# Fitting a minibinder to cyclic pyranopterin monophosphate synthase

The surface to be covered on this bacterial enzyme, cyclic pyranopterin monophosphate synthase, is a largely hydrophobic helix face with charged residues at either end and a loop and strand alongside. Our binder is a helical protein of 87 residues. All structures and effects on binding described here come from computational prediction, not from experiment.

The target: MEELTHFNEQGRARMVDVSAKERTQRVARAGGRVLMSPATLELVRTGGIKKGDVLAVAQVAGIMAAKRCWELIPMCHPIQLTGVDVSFSLEEDGIALEASCRCCGETGVEMEAMTAASVAALTIYDMCKAVQRDMVVTDVRLLEKDGGKSGHFVRPEGEGEHGKHAE

The starting binder: SKLFEEIVDVFADVFGIERSDVKKVIDEFLKGQLDFLVEHASEQRQKDFMEAIIDILLQKNGLSDEENFAKTREGMEKAVRLLRAAR

At the start, binder F29, F49, A52 and I56 cover target A56, Q59, V60, I63 and M64, while binder D48, E51 and D55 pair with the target's basic K67 and R68. Replacements are always in the binder, and each variant is compared with its parent, the best design so far.

## The fourth helix and its surroundings

Does R45F+Q59N+K60Q favour binding or disfavour it? The prediction strongly disfavours it. In the parent, binder Q59 rests against target D85, binder R45 grazes target M64, and binder K60 has no lasting partner. The variant cannot be placed reliably on the target, and these modest contacts do not explain so large a loss.

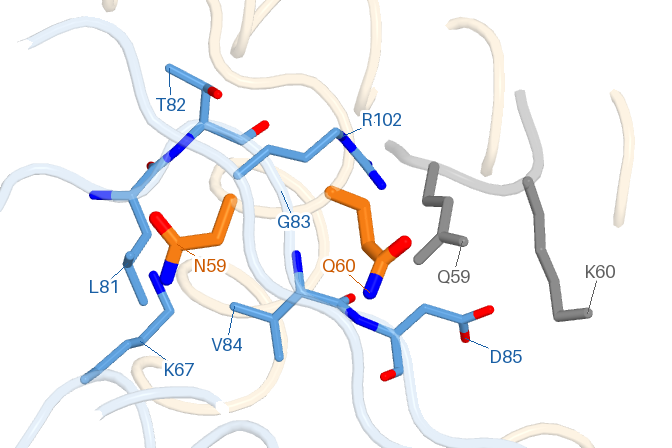
Q59N and K60Q laid onto the parent's pose near target V84 and D85, with old side chains gray, new ones orange and target residues blue. Each close-up shows one of several predicted models, with close polar atoms joined by dashes; the text counts only contacts that most of the models share.

What verdict would you give E28A+D48P+I56L? Unfavourable: predicted binding falls sharply, and no dependable complex emerges. Binder E28 only brushes target A56, but proline cannot keep D48's salt bridge to target R68 and tends to disrupt helices. Leucine also reshapes the side chain lying on target Q59 and I63, so the blame may be shared.

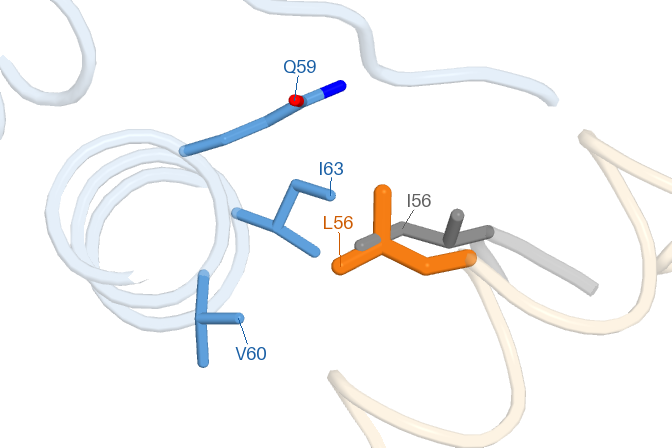
I56L beside target Q59, V60 and I63.

Does R45K+E51N+I56W weaken or strengthen binding? It greatly weakens modelled binding, leaving the binder's placement uncertain. Lysine keeps the charge near target M64, but asparagine cannot reproduce E51's salt bridge with target K67. Tryptophan may also be too bulky for the space I56 fills against target Q59 and I63.

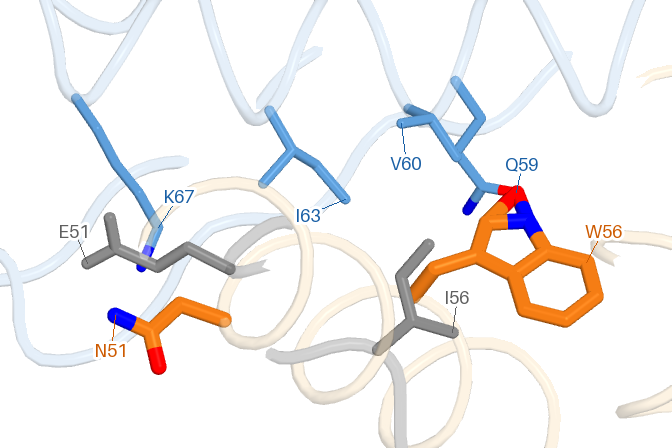
I56W and E51N with target Q59, V60, I63 and K67.

Does Q44H+A52S+D65T make the binder stick better? No, it is predicted to bind far worse, with no settled position. In the parent, Q44 has no regular contact, A52 sits on target I63, and loop residue D65 meets target T82. Serine's hydroxyl could be costly against a hydrophobic surface, although it is not tested alone.

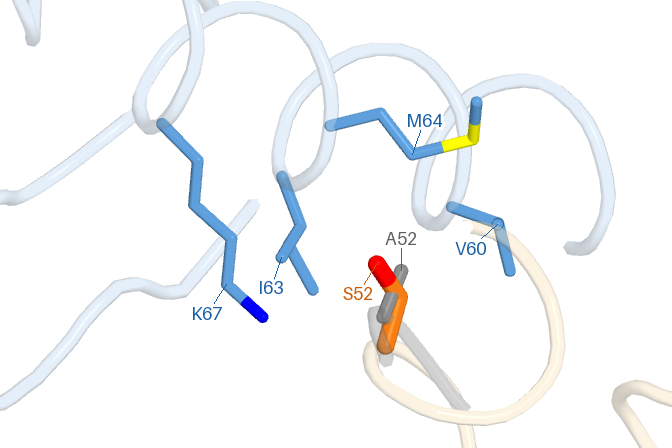
A52S among target V60, I63, M64 and K67.

Would you call Q44I+D48L+F69A beneficial, detrimental or neutral? Highly detrimental, by prediction, and the binding geometry becomes unclear. Binder Q44 has no steady partner, and F69, in the fifth helix, only skims target Q80. The clearest casualty is the salt bridge from D48 to target R68, which uncharged leucine cannot form.

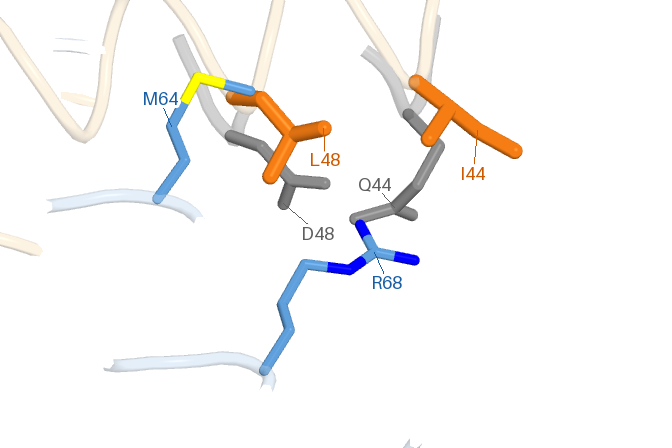
D48L and Q44I laid onto the parent's pose near target M64 and R68.

## Around target V60 and the polar rim

Suppose F49Y+K60E+G75A were present: would this be a poorer binder? Yes, it is predicted to be poorer. Tyrosine covers target V60 and M64 just as phenylalanine does, and binder positions 60 and 75 stay out of steady contact. Elsewhere some packing is gained, while binder F29 slips off target Q59 and binder E51 stops packing against target K67. No single cause stands out.

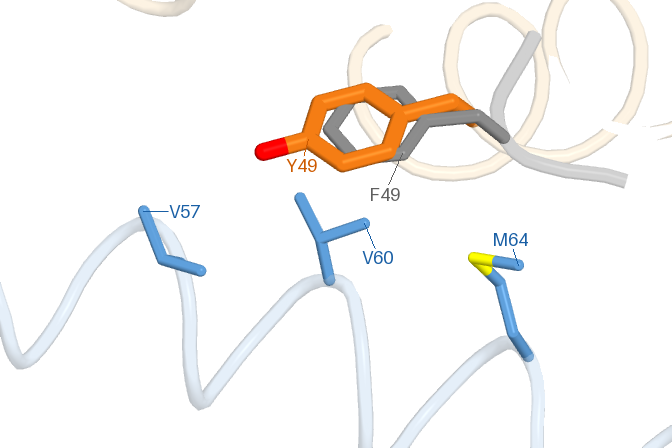
F49Y beside target V57, V60 and M64.

Is binding favoured or disfavoured by E28R+F49Y+D55T? Favoured, in the model, and this variant becomes the parent. In the second helix, R28 lies against target A56 and forms a salt bridge with target D53, a charge that glutamate would repel. T55 trades a salt bridge with target K67 for a hydrogen bond and adds packing against target I63. Y49 stays on target V60, and binder Q33 gains a hydrogen bond to the backbone of target K51. The new charge pair is a plausible contributor, but the credit cannot be divided.

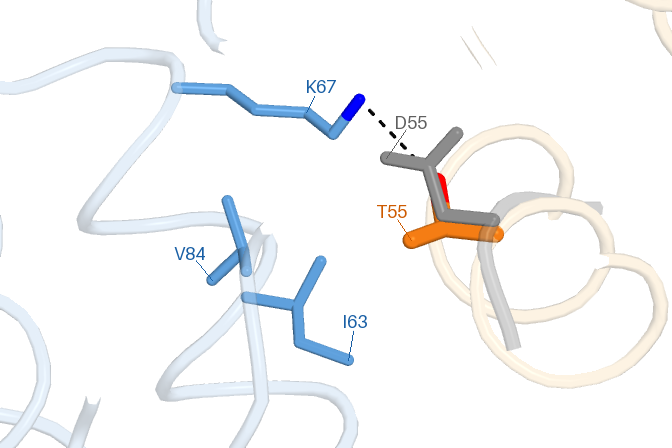
D55T with target I63, K67 and V84.

How would you judge D48E+Y49F+E66S? Unfavourably, since computed binding goes down. E48 keeps the salt bridge to target R68, F49 still covers target V60, and loop residue S66 touches target Q80 as well as T82. The cost may lie elsewhere, because binder Q33 loses its backbone hydrogen bond and binder A52 leaves target V60.

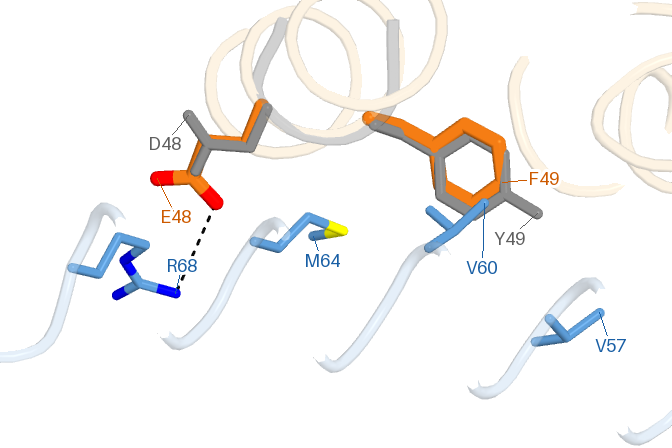
D48E and Y49F with target V60, M64 and R68.

Will F29L+Q59I+E66K strengthen binding or weaken it? It is expected to weaken it. Leucine retains target A56 and V60 but falls short of target Q59, which the ring reaches. In this parent, binder Q59 hydrogen-bonds to the backbone of target V84; isoleucine has no polar group for that and leans on target D85 instead. K66 keeps only a faint touch on target T82.

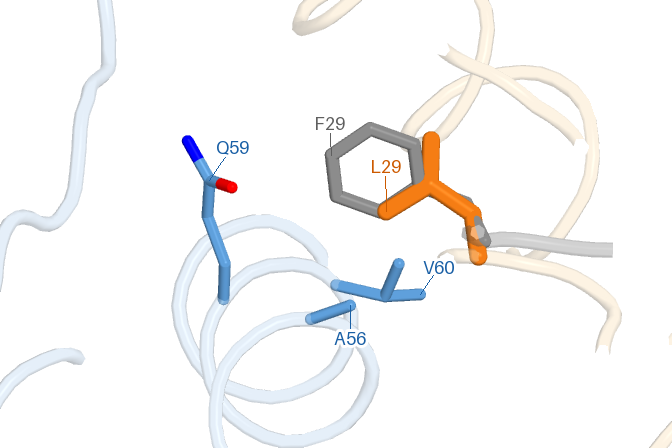
F29L against target A56, Q59 and V60.

Do you expect a tighter hold from R28M+Y49I+A52G? No, the predicted hold is much worse, and no convincing arrangement is found. Methionine lacks the charge to pair with target D53, isoleucine removes the ring over target V60, and glycine deletes the methyl group touching target V60 and I63. Glycine may loosen the fourth helix too.

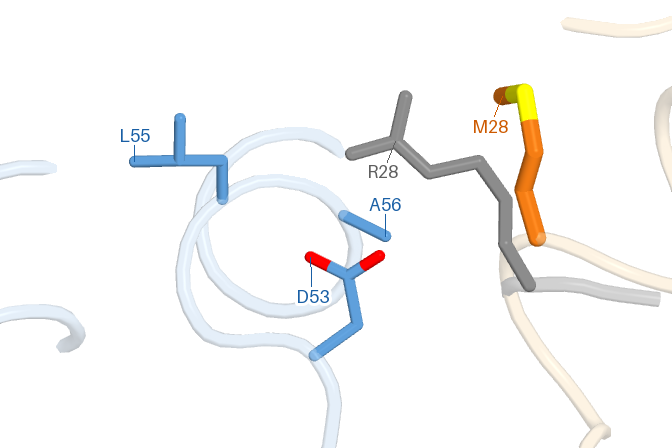
R28M near target D53, L55 and A56.

Is R28K+E66Y+R81E beneficial, detrimental or neutral? Severely detrimental in the calculation, which yields no trustworthy placement. Lysine preserves the charge facing target D53 but has less reach than arginine, and tyrosine might crowd the spot where E66 meets target T82. Binder R81 has no stable target contact to lose. These explanations remain guesses.

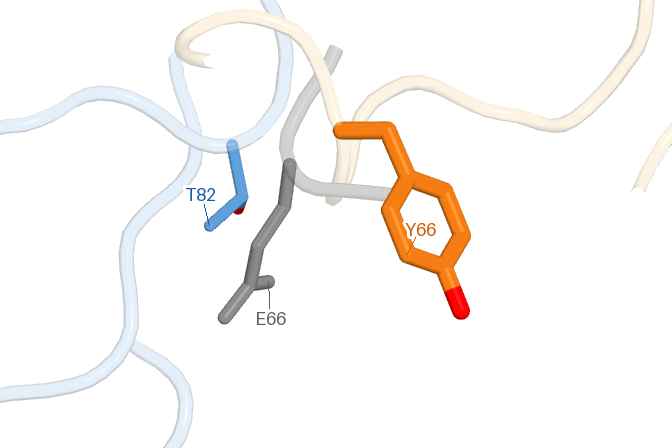
E66Y laid onto the parent's pose beside target T82.

If we introduce D21K+F29Y+D65V, does binding suffer? No, predicted binding improves, and these replacements are carried forward. Y29 keeps the ring's contacts with target A56, Q59 and V60 and adds a hydrogen bond to that glutamine. V65 gives up the salt bridge that D65 makes with target K67 in this parent and settles against target T82. Position 21 stays off the interface, while binder F69 now rests on target Q80. Adding a polar bond without sacrificing packing probably helps, though F29Y is not isolated.

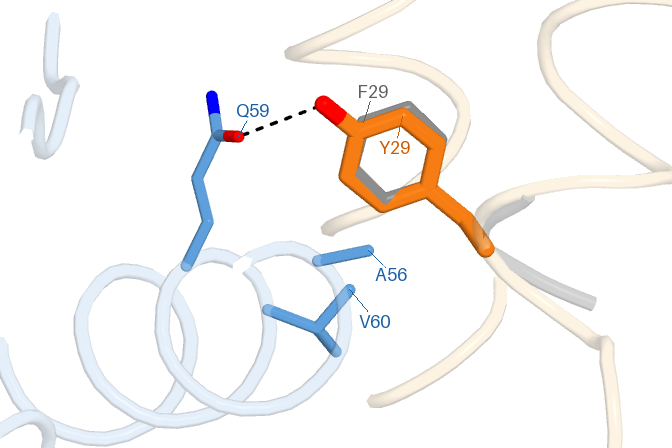
F29Y against target A56, Q59 and V60.

Does K31S+Q33S+Y49R work for binding or against it? Heavily against it, the model says. Position 31 has no lasting contact either way, but the short S33 loses both target V57 and the hydrogen bond to target K51's backbone. R49 still meets target V60 but leaves target M64, and its charge probably suits this greasy patch poorly.

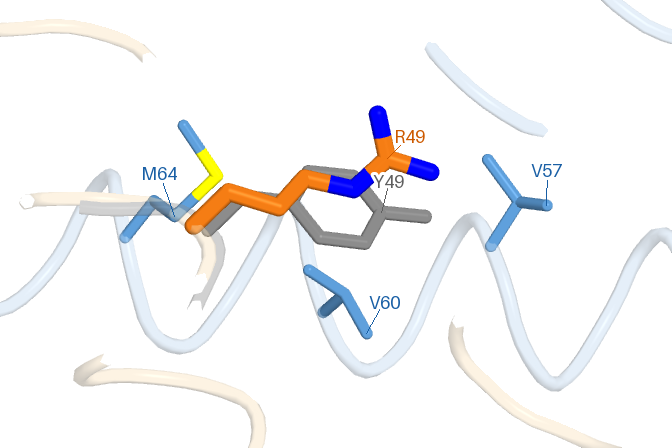
Y49R with target V57, V60 and M64.

## Between the target's helix and strand

What is your verdict on I56R+Q59S+F69N? Very unfavourable: modelled binding drops steeply. R56 keeps its packing and even adds a hydrogen bond to target Q59 and a salt bridge to target D85. However, S59 loses target V84, N69 loses target Q80, and binder T55 no longer bonds to target K67. The new polar contacts apparently cannot repay such losses.

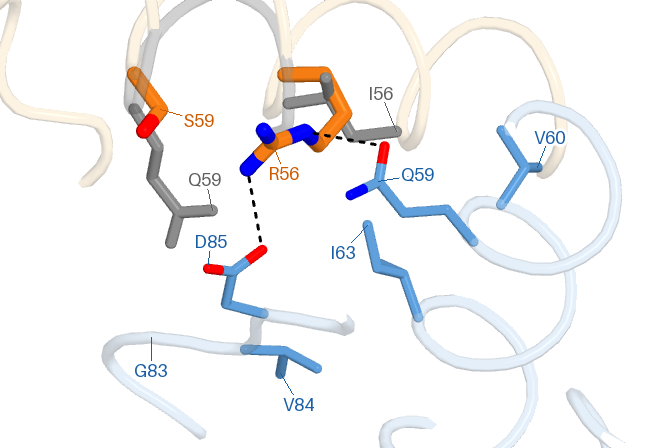
I56R and Q59S among target Q59, I63, V84 and D85.

Is binding weaker or stronger with Y49F+I53M+T55E? Much weaker, by prediction. F49 still covers target V60 and M64, while M53 loses isoleucine's light touch on target V60. E55 forms a salt bridge with target K67 but abandons target I63, and binder V65 comes off target T82. Longer side chains at 53 and 55 may disturb the fit, though the contacts hardly explain the size of the fall.

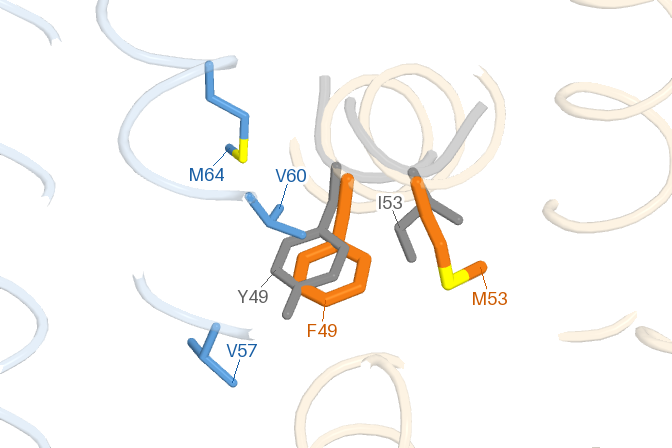
Y49F and I53M near target V57, V60 and M64.

Would I53V+T55D+F69R help the binder stick? No, computed binding stays roughly where it was, and the parent is kept. V53 still grazes target V60, and D55 exchanges threonine's contacts for a salt bridge with target K67. R69 remains on target Q80 and adds a hydrogen bond to the backbone of target L81, while binder D48 loses packing. Gains and losses may cancel.

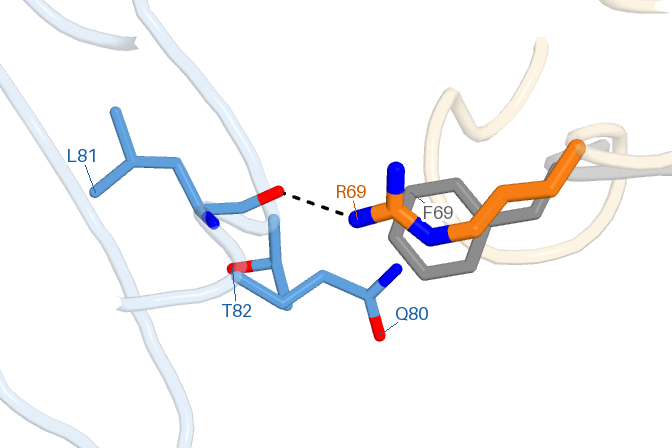
F69R beside target Q80, L81 and T82.

Which word fits T55D+F69Y+R73K: beneficial, detrimental or neutral? Neutral, as predicted, so the parent stays. D55 again pairs with target K67, Y69 only brushes target Q80, and position 73 has no steady partner. Aspartate at 55 thus appears in two neutral variants, suggesting that threonine is not essential there.

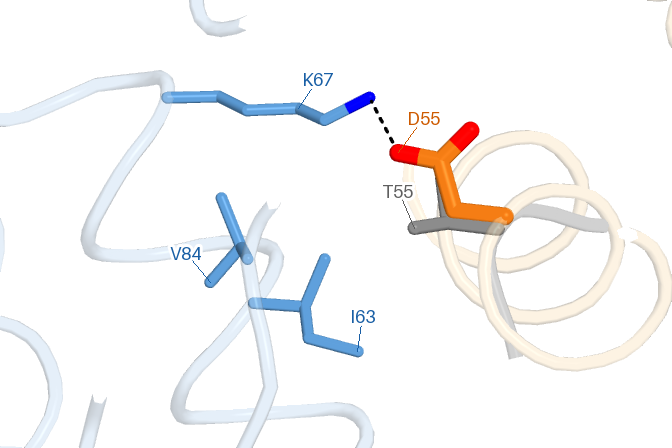
T55D with target I63, K67 and V84.

## The interface as a whole

The best design carries D21K+E28R+F29Y+F49Y+D55T+D65V. Its complex is modelled with confidence, and its predicted binding is far better than that of the start.

Its sequence: SKLFEEIVDVFADVFGIERSKVKKVIDRYLKGQLDFLVEHASEQRQKDYMEAIITILLQKNGLSVEENFAKTREGMEKAVRLLRAAR

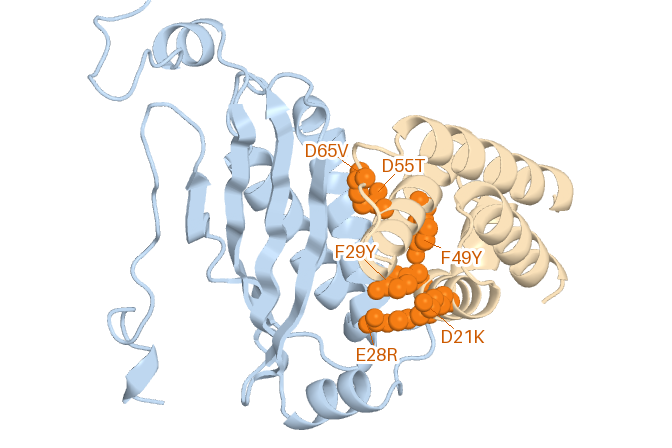
The whole final complex, with the target pale blue, the binder pale orange and side chains that differ from the start as orange spheres.

So what does this target want? Replacements come in groups, so preferences at single positions are inferences. At the centre, the predictions favour aromatic rings at binder 29 and 49 around target V60, with tyrosine at 29 also bonding to target Q59. They favour a small alanine at 52 and isoleucine at 56 against target I63.

Around that centre, they favour matched polar partners: arginine at binder 28 for target D53, aspartate at 48 for target R68, and glutamate at 51 with threonine or aspartate at 55 for target K67. Glutamines at binder 33 and 59 reach the target's backbone, while binder V65, E66 and F69 cover target T82 and Q80, with some latitude at 69.

The predictions argue against charge or excess bulk in the hydrophobic centre, proline or glycine in the fourth helix, and shortening either glutamine. An extra salt bridge is no guarantee of improvement when the surrounding packing and hydrogen bonds give way.